The binder covered a patch of the target, a DUF600 family protein from Actinomycetota, made up of the N-terminal helix, the loop that follows it, and two neighbouring strands with the turn between them. The binder was a nanobody (VHH) of 113 residues. All structures and outcomes here were predicted computationally, not measured by experiment.

Target sequence: MSEKKMLQGIASILEETLPEDWSKVVFYAEYAEGAFSIEYYVAGSGKDDFVKCFDQKGVSRASLMKNFMAINKFIEPERAALKPEKRWGSMTLILHSNGKFKVDYDYSDMTENVYARKKAWKKKYLA

Starting nanobody sequence: QVQLQESGGGLVQAGGSLRLSCAASGNRRSLNDMGWYRQAPGKEREFVAAISLIGYPTYADSVKGRFTISRDNAKNTVYLQMNSLKPEDTAVYYCASGKGKYWGQGTQVTVSS

Predicted structure:
Amino acid sequence: MSEKKMLQGIASILEETLPEDWSKVVFYAEYAEGAFSIEYYVAGSGKDDFVKCFDQKGVSRASLMKNFMAINKFIEPERAALKPEKRWGSMTLILHSNGKFKVDYDYSDMTENVYARKKAWKKKYLA
Amino acid sequence: QVQLQESGGGLVQAGGSLRLSCAASGNRRSLNDMGWYRQAPGKEREFVAAISLIGYPTYADSVKGRFTISRDNAKNTVYLQMNSLKPEDTAVYYCASGKGKYWGQGTQVTVSS
């Protein structure tokens, strides 16, 4: 299965909860200790300020959790099919409303340096 | 709302090529596929090809290997390169977006033997 097909699946579900004026989304998925964690941050047109998915007006936590379960069904098979040494711990998808995108994978141990790693991640992707 | 404008249709001999364009305008952005459907006289409208915002293409089996869909996101325009055209490709070709919510007026493609 191709990475691009997985990314299309993610993007299609994200659209369901993005505001009409979105310009940039930073999507984050982390796999650790037999579980996954998904969130995203969205910026509107002409703005660099990000709003976390759970803070969006008119978007319920229940609908987000349902959608994140559906997104995991696109990601989990692709990740599980990788050889152990290539099985990333987290993935970051940067998606622009003009269709440009970038995917970064983090192969570090997600159980180590949790606070520092999250702080560095926010500085790198949300600054 | 989204408005779709097709161009590039015409008359071509079998084995020839045409390139269709569909320009989208409006104030809404969508990650949904943009693409092409076609309708021959007396037939149901059928799927031809679609391409997503991130460039993932899908084709009907009848056109795979002959047609290529591409996208220029800066112009919000989708192209359908049609090669090795056959008389059975004769139809009105419609651009569609937004899960079929928005349709163009159609452009005639006629392939003569």
């Amino acid at each position: 299965m191709s990475e691009k097909k997985m990314l299309q699946g993610i993007a299609s579900i994200l659209e369901e909860t993005l505001p009409e004026d979105w310009s940039k989304v930073v999507f984050y998925a982390e796999y650790a200790e037999g579980a996954f964690s998904i969130e995203y941050y969205v910026a509107g047109s002409g703005k660099d300020d990000f709003v976390k998915c759970f803070d969006q007006k008119g978007v319920s936590r229940a609908s987000l959790m349902k959608n994140f379960m559906a997104i995991n069904k696109f990601i989990e098979p692709e990740r599980a099919a990788l050889k152990p040494e290539k099985r990333w711990g987290s993935m970051t998808l940067i998606l622009h409303s003009n269709g440009k995108f970038k995917v970064d994978y983090d192969y570090s141990d997600m159980t180590e340096n949790v606070y520092a790693r999250k702080k560095a991640w926010k500085k790198k992707y949300l600054a | 709302q989204v408005q779709l404008q097709e161009s590039g249709g015409g008359l071509v001999q079998a084995g020839g090529s045409l390139r269709l364009s569909c320009a989208a305008s409006g104030n809404r952005r969508s990650l949904n596929d943009m693409g092409w459907y076609r309708q021959a006289p007396g037939k149901e409208r059928e799927f031809v090809a679609a391409i997503s915002l991130i460039g993932y293409p899908t084709y009907a089996d009848s056109v795979k290997g002959r047609f290529t869909i591409s996208r220029d996101n800066a112009k919000n325009t989708v192209y359908l390169q049609m090669n090795s055209l056959k008389p059975e490709d004769t139809a009105v070709y419609y651009c569609a977006s937004g899960k079929g919510k928005y349709w163009g007026q159609g452009t005639q493609v006629t392939v003569s033997s």

Residues are numbered sequentially along each chain rather than by an antibody scheme, and every mutation is in the binder. Each design was made from, and compared with, the best one so far, called the working design. The starting nanobody filled that role at first, although it could not be placed on the target with confidence.

With S52G in CDR2, the design ranked far better. The binder now settled into a defined pose, with its Gly52 just grazing Gln8 on the target helix. So light a contact hardly explains the gain, but glycine may have given the loop the room or flexibility to lie against the helix. This became the working design.

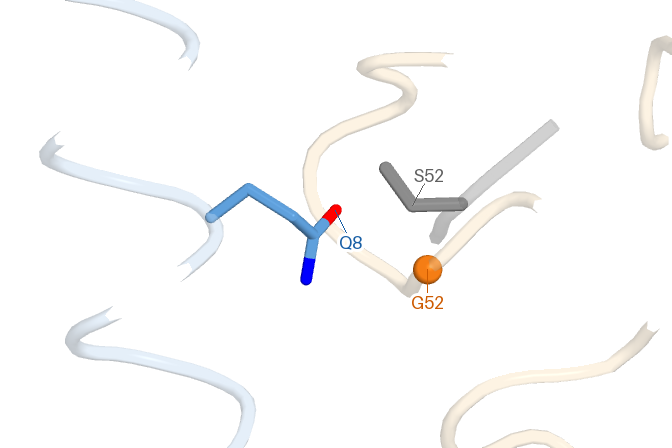
S52G beside target Gln8, with the old side chain in gray, the new one in orange and target residues in blue. The close-ups each come from a single predicted structure, whose polar contacts are dashed; the discussion ignores those that don't recur across predictions.

R28K and D33V in CDR1, combined with the reversion G52S, made the modelled interface deteriorate sharply. Valine could not keep the hydrogen bond from binder Asp33 to target Ser12, and Lys28 lost the arginine's faint contact with target Glu20. The restored serine hydrogen-bonded to target Gln8, but the backbone of binder Leu53 and Ile54 stopped doing so, while Ile54 gained a backbone bond to target Lys4. The mutations were dropped, with the blame unassigned.

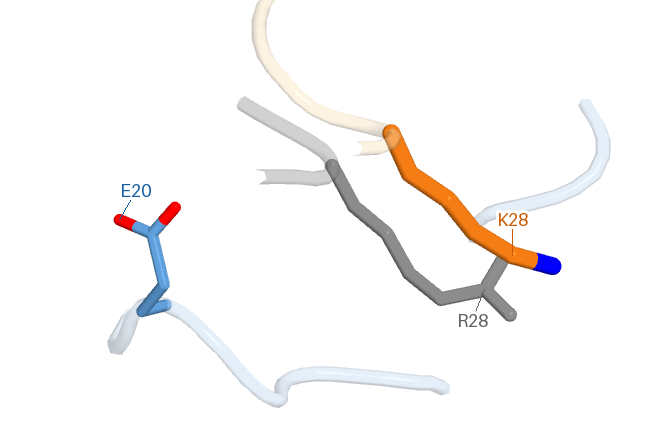
R28K with target Glu20.

R28K paired with I54F in CDR2 raised the predicted affinity. Binder Lys28 lay against target Asp21 and Ser97 and hydrogen-bonded to the backbone of Trp22. Ile54 had rested on target Lys4, Leu7, Gln8, Ala11 and Phe101. The larger phenylalanine kept those neighbours and reached Leu93 and Leu95, though the backbone bond to Gln8 was lost. An aromatic ring plausibly suited this largely nonpolar hollow between helix and strands, but either mutation could have produced the gain. Both entered the working design.

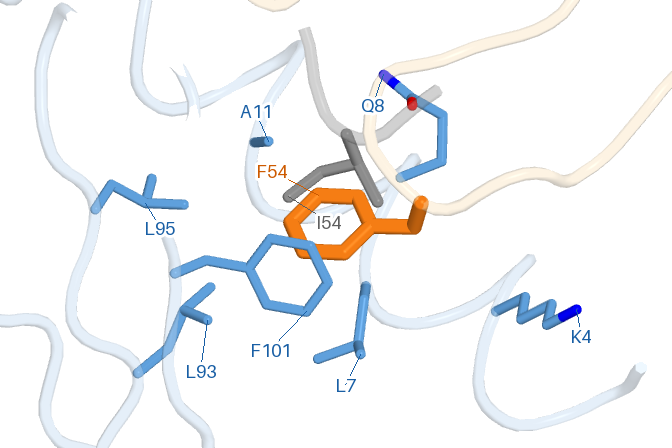
I54F among target Lys4, Leu7, Gln8, Ala11, Leu93, Leu95 and Phe101.

The ranking held about level after R29K in CDR1 and L53F and Y56L in CDR2. Binder Lys29 touched target Ser97 but lacked the arginine's hydrogen bond to the Asn98 backbone. Phe53 lost the leucine's contact with target Phe101, and Leu56 reached only target Lys5, where tyrosine had also covered Met1 and Lys4. New contacts from binder framework residues Asn73 and Ala74 to the target's turn at Asn98 and Gly99 may have compensated. The working design stayed as it was.

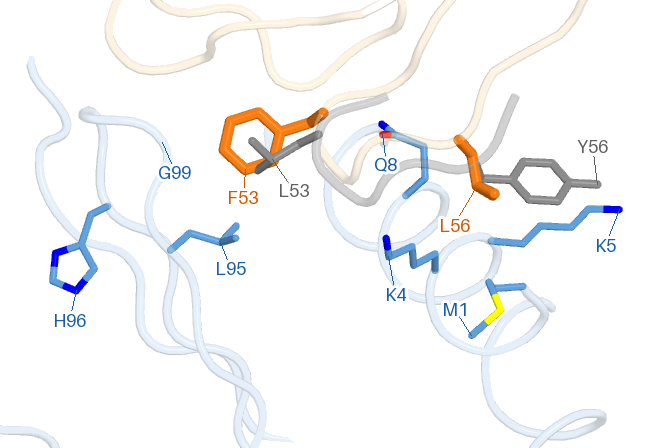
L53F and Y56L near target Met1, Lys4, Lys5, Gln8, Leu95, His96 and Gly99.

Y56V together with K101R in CDR3 ranked worse. The shorter valine still sat on target Lys4 and Lys5 but no longer reached Met1, and binder position 101 had no lasting contact with either side chain. Farther away, binder Lys28 let go of target Trp22 and Ser97, and Arg29 stopped packing against target Asn98, so the cost may have lain partly in CDR1. Neither mutation was kept.

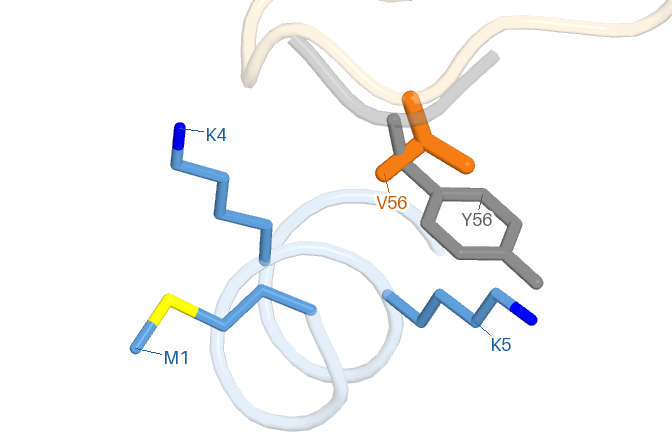
Y56V with target Met1, Lys4 and Lys5.

Three adjacent CDR1 mutations, R29I, S30A and L31F, caused a large fall in predicted affinity. Binder Ile29 lost the arginine's hold on the target's turn, and Ala30 had no hydroxyl to bond with target Glu15. Phe31 added nonpolar contact with target Leu18 and Leu95, but the backbone bonds that Leu31 had made to Gln8 and Glu15 disappeared. So did the salt bridge from binder Lys99 to target Glu16. Extra packing apparently could not replace these polar links, and the set was discarded.

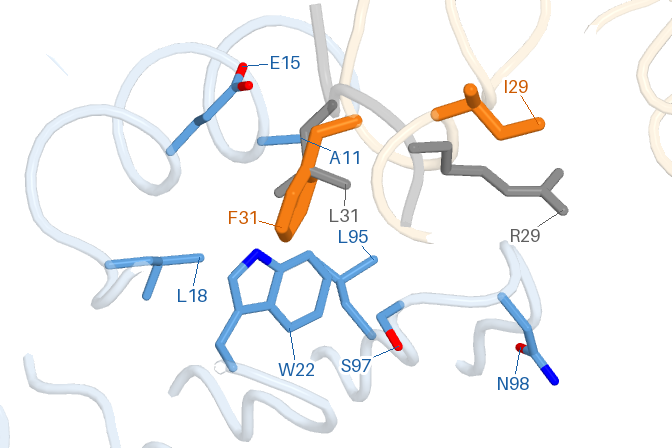
L31F and R29I near target Ala11, Glu15, Leu18, Trp22, Leu95, Ser97 and Asn98.

L31R on its own ranked far worse and was not retained. No reliable pose remained. Binder Leu31 had nestled against target Ala11, Glu15 and Trp22, and a long, charged side chain probably fitted poorly in that partly nonpolar space, even with a glutamate nearby.

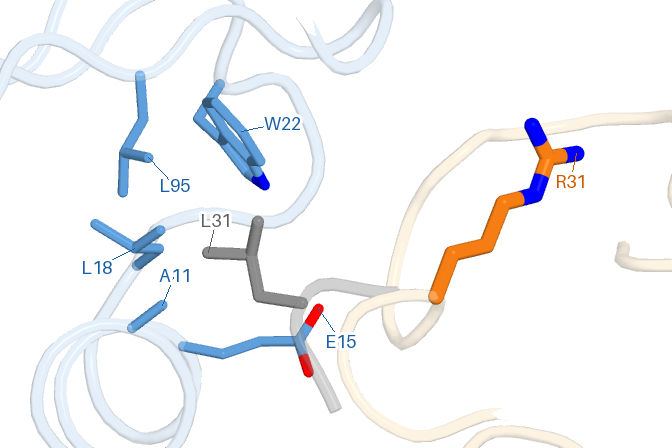
L31R laid onto the earlier design's pose, with target Ala11, Glu15, Leu18, Trp22 and Leu95.

The modelled interface deteriorated greatly with N27T in CDR1 plus F54T and Y56E, and the binder's placement again became uncertain. Binder Asn27 had only brushed target Ser97, whereas Phe54 had filled the hollow and Tyr56 had covered the start of the helix. Exchanging both rings for smaller, polar groups is the likelier cause, although no mutation was tested alone. All three were set aside.

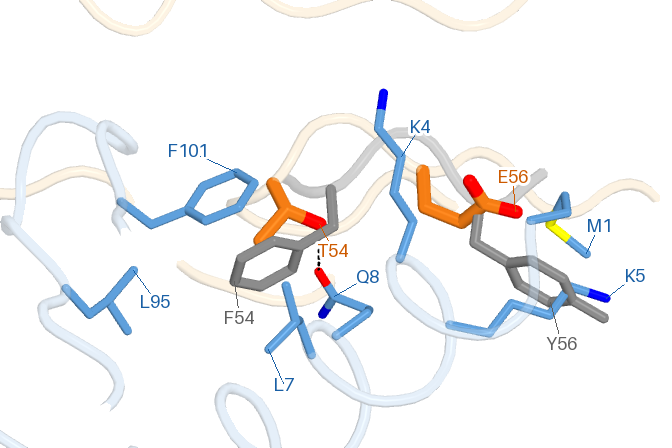
F54T and Y56E near target Met1, Lys4, Lys5, Leu7, Gln8, Leu95 and Phe101.

The reversion F54I, made with K101R, left the predicted affinity essentially unchanged. Binder Ile54 gave up target Leu93 and Leu95 but recovered its backbone bond to Gln8, while Arg101 made no stable contact. The pose shifted, with binder Arg29 trading its bond to target Asn98 for contacts with Glu15 and the Leu18 backbone. The hollow evidently did not require an aromatic ring. The working design was not replaced.

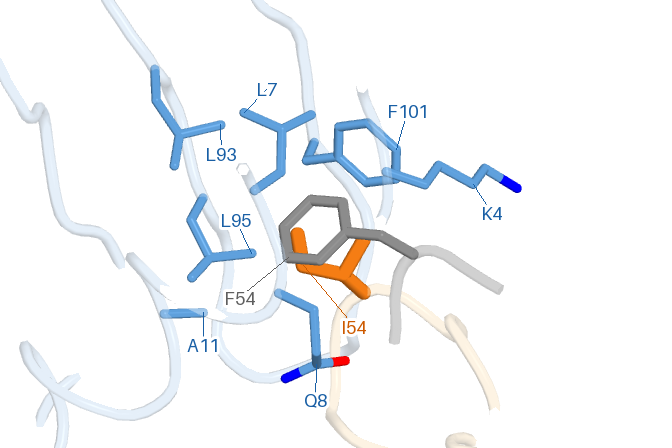
F54I among target Lys4, Leu7, Gln8, Ala11, Leu93, Leu95 and Phe101.

The single mutation Y56R sent the predicted affinity steeply down. Binder Tyr56 had lain across target Met1, Lys4 and Lys5, but the arginine only skimmed Gln8, Gly9, Ser12 and Phe74 in a different pose. A positive charge was probably unwelcome beside the target's two lysines. The mutation was dropped.

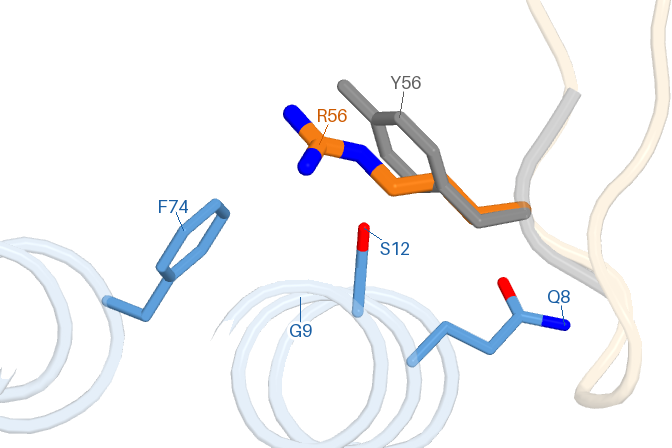
Y56R with the old binder laid onto the new pose, showing target Gln8, Gly9, Ser12 and Phe74.

When S30G was combined with F54I and Y56V, the modelled interface improved. Binder Gly30 bonded to target Glu15 through its backbone, replacing the serine's bond. Ile54 covered less of the hollow than phenylalanine had, while Val56 left target Met1 but added packing and a backbone bond to Gln8. The pose shifted, releasing CDR1 from the target's turn and letting binder Asn27 and the Lys28 backbone hydrogen-bond to target Glu20. Neither CDR2 mutation had helped when paired with K101R, so glycine may have enabled this arrangement, though it was never tested alone. All three joined the working design.

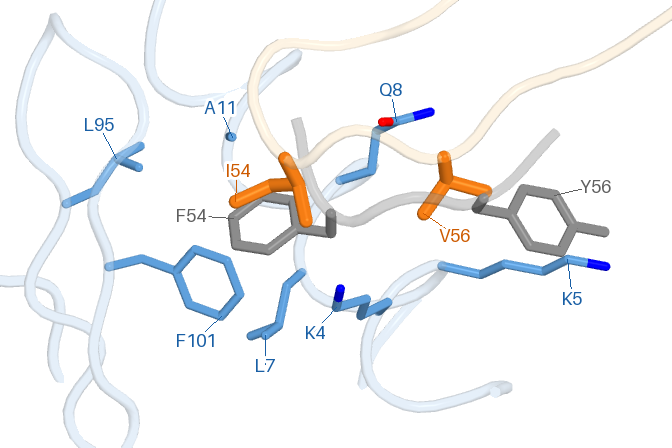
F54I and Y56V near target Lys4, Lys5, Leu7, Gln8, Ala11, Leu95 and Phe101.

A design carrying K28R, P57A in CDR2 and K99S in CDR3 ranked worse. Binder Arg28 bonded to the backbone of target Glu15 and Leu18, and Arg29 took over the backbone pairing with target Glu20. Binder position 57 stayed out of the interface. The clearest loss was binder Lys99, which had hydrogen-bonded to target Ser12 and formed a salt bridge with Glu16. The short, uncharged serine did neither, and the mutations were not kept.

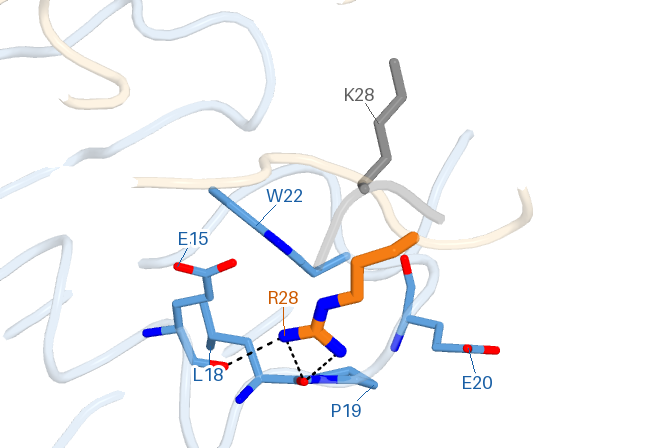
K28R with target Glu15, Leu18, Pro19, Glu20 and Trp22.

Predicted affinity fell a long way with D33S, V56Y and the CDR3 mutation G98S. Binder Ser33 removed a like charge from beside target Glu15, but also lost the aspartate's hydrogen bond to target Ser12. Tyr56 packed on the same residues as valine without its backbone bond to target Gln8, and Ser98 found no steady partner. Binder Lys28 and Arg29 also lost their backbone bond and salt bridge to target Glu20. Any relief of repulsion seems to have been outweighed, and the working design stood.

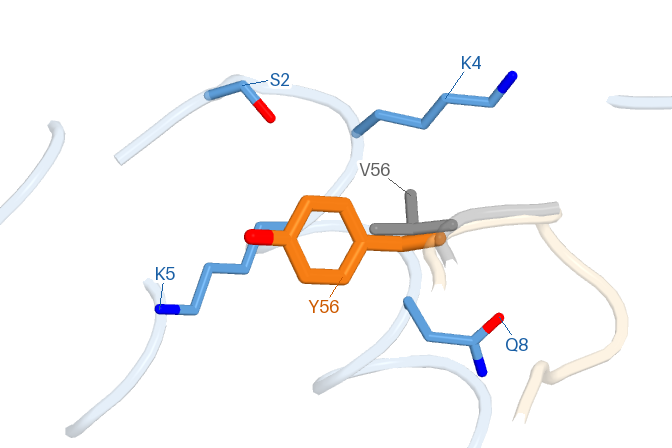
V56Y with target Ser2, Lys4, Lys5 and Gln8.

G98S and K99S together ranked far worse and were discarded. Binder Ser98 gained a hydrogen bond to target Glu15 that glycine had not made, but Ser99 again lost the lysine's links to target Ser12 and Glu16. CDR1 also loosened from target Glu20. Both designs lacking binder Lys99 had now fallen behind, which suggests that its reach and charge suited the acidic end of the helix.

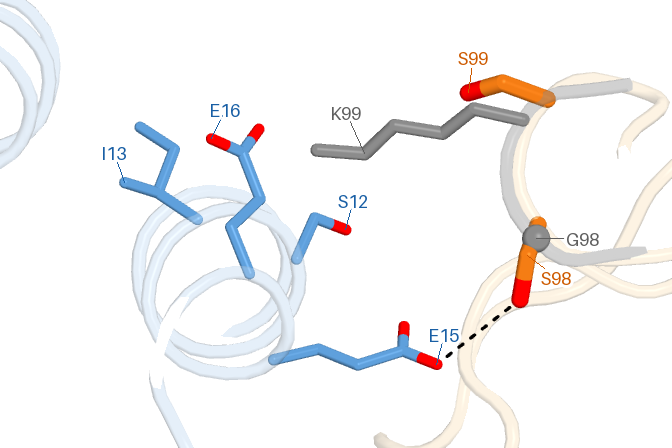
K99S and G98S near target Ser12, Ile13, Glu15 and Glu16.

After K28F and G30R, the modelled interface deteriorated heavily. Binder Phe28 made no lasting contact, where Lys28 had paired its backbone with target Glu20. Arg30 lay against that glutamate but gave up the glycine's backbone bond to target Glu15, and binder Asn27 lost Glu20 as well. The bulkier residues may have kept CDR1 from lying close to the target, despite the attractive charge. Neither was carried forward.

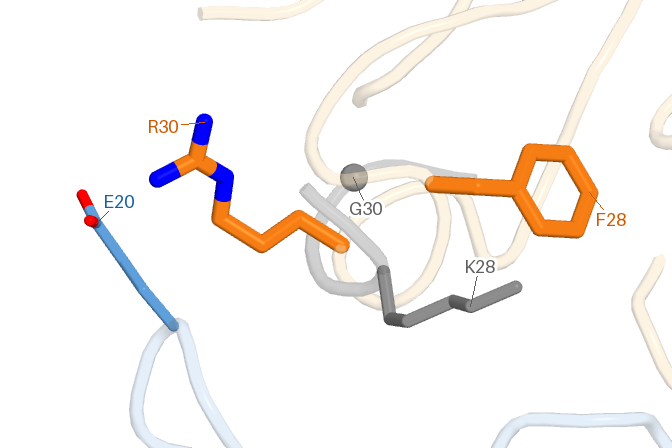
G30R and K28F with the old binder laid onto the new pose, showing target Glu20.

I51Q and V56N, both in CDR2, ranked far worse and were left behind. The binder could no longer be positioned with confidence. Its Val56 had packed on target Lys4, Lys5 and Gln8, and polar asparagine may have been a poor match for the nonpolar stems of those side chains. Binder Ile51 had no steady contact with the target, so any harm there was probably to the support of the loop.

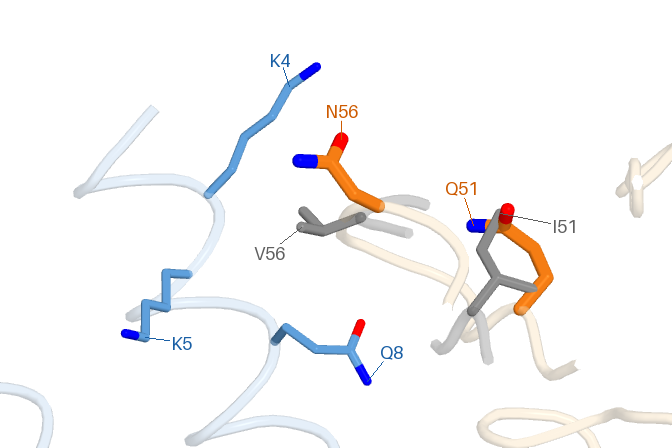
V56N and I51Q near target Lys4, Lys5 and Gln8.

With L31I and I54L, the predicted affinity rose. Binder Ile31 kept the leucine's backbone bond to target Glu15. Leu54 packed on target Lys4, Leu7, Gln8 and Phe101 as isoleucine had, and added backbone bonds to Lys4 and Gln8, while binder Asn32 lost its packing on target Ala11. The different branching may have seated CDR2 more snugly on the helix, although the two mutations were not separated. Both were adopted.

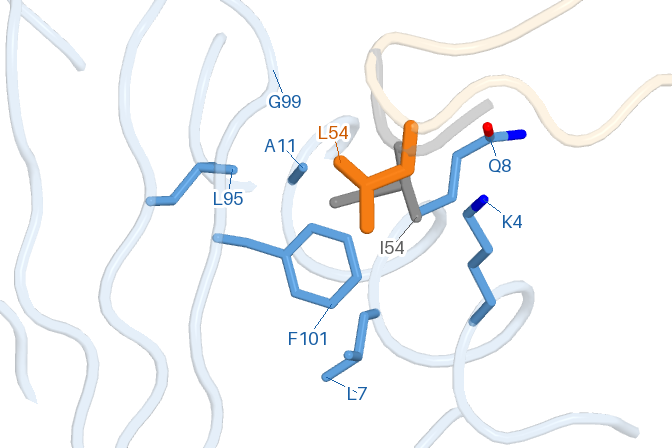
I54L among target Lys4, Leu7, Gln8, Ala11, Leu95, Gly99 and Phe101.

That design was the best overall. It carried R28K, S30G, L31I, S52G, I54L and Y56V, ranked far better than the starting nanobody, and had a confidently predicted interface.

Final nanobody sequence: QVQLQESGGGLVQAGGSLRLSCAASGNKRGINDMGWYRQAPGKEREFVAAIGLLGVPTYADSVKGRFTISRDNAKNTVYLQMNSLKPEDTAVYYCASGKGKYWGQGTQVTVSS

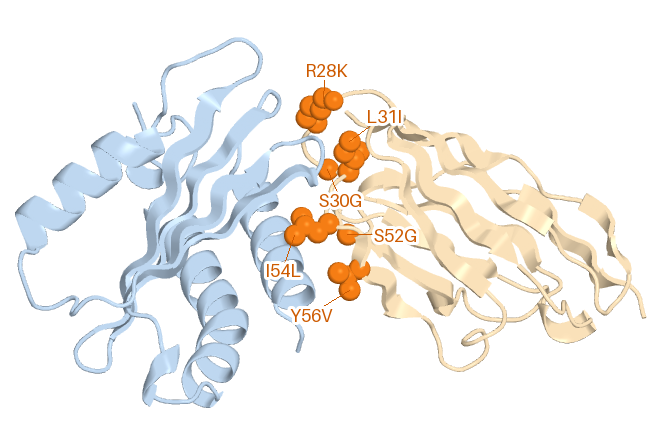
The final complex, with the target in pale blue, the binder in pale orange and side chains that differ from the start as orange spheres.

For this target, the predictions favored a binder that laid its backbone close to the N-terminal helix. CDR2 bonded to target Gln8 through the backbone of Gly52, Leu54, Gly55 and Val56, and glycine at 52 was the only mutation shown to help on its own. Binder position 54 called for a sizeable hydrophobic side chain against target Leu7 and Phe101, with binder Leu53 covering target Trp22 and Leu95 alongside. Position 56 suited an uncharged residue able to pack on target Lys4 and Lys5, with valine preferred in the final pose.

On the acidic side, the favored arrangement had binder Gly30, an aliphatic residue at 31, and Asn32 offering backbone bonds to target Glu15. Binder Asn27, Lys28 and Arg29 held target Glu20, Asp33 bonded to target Ser12, and Lys99 linked target Ser12 and Glu16. The predictions argued against arginine at binder position 31 or 56, each of which was very costly alone. With less certainty, since the mutations came in groups, they also disfavored small polar residues at 54 or 56, bulk at 30, and the removal of Asp33 or Lys99.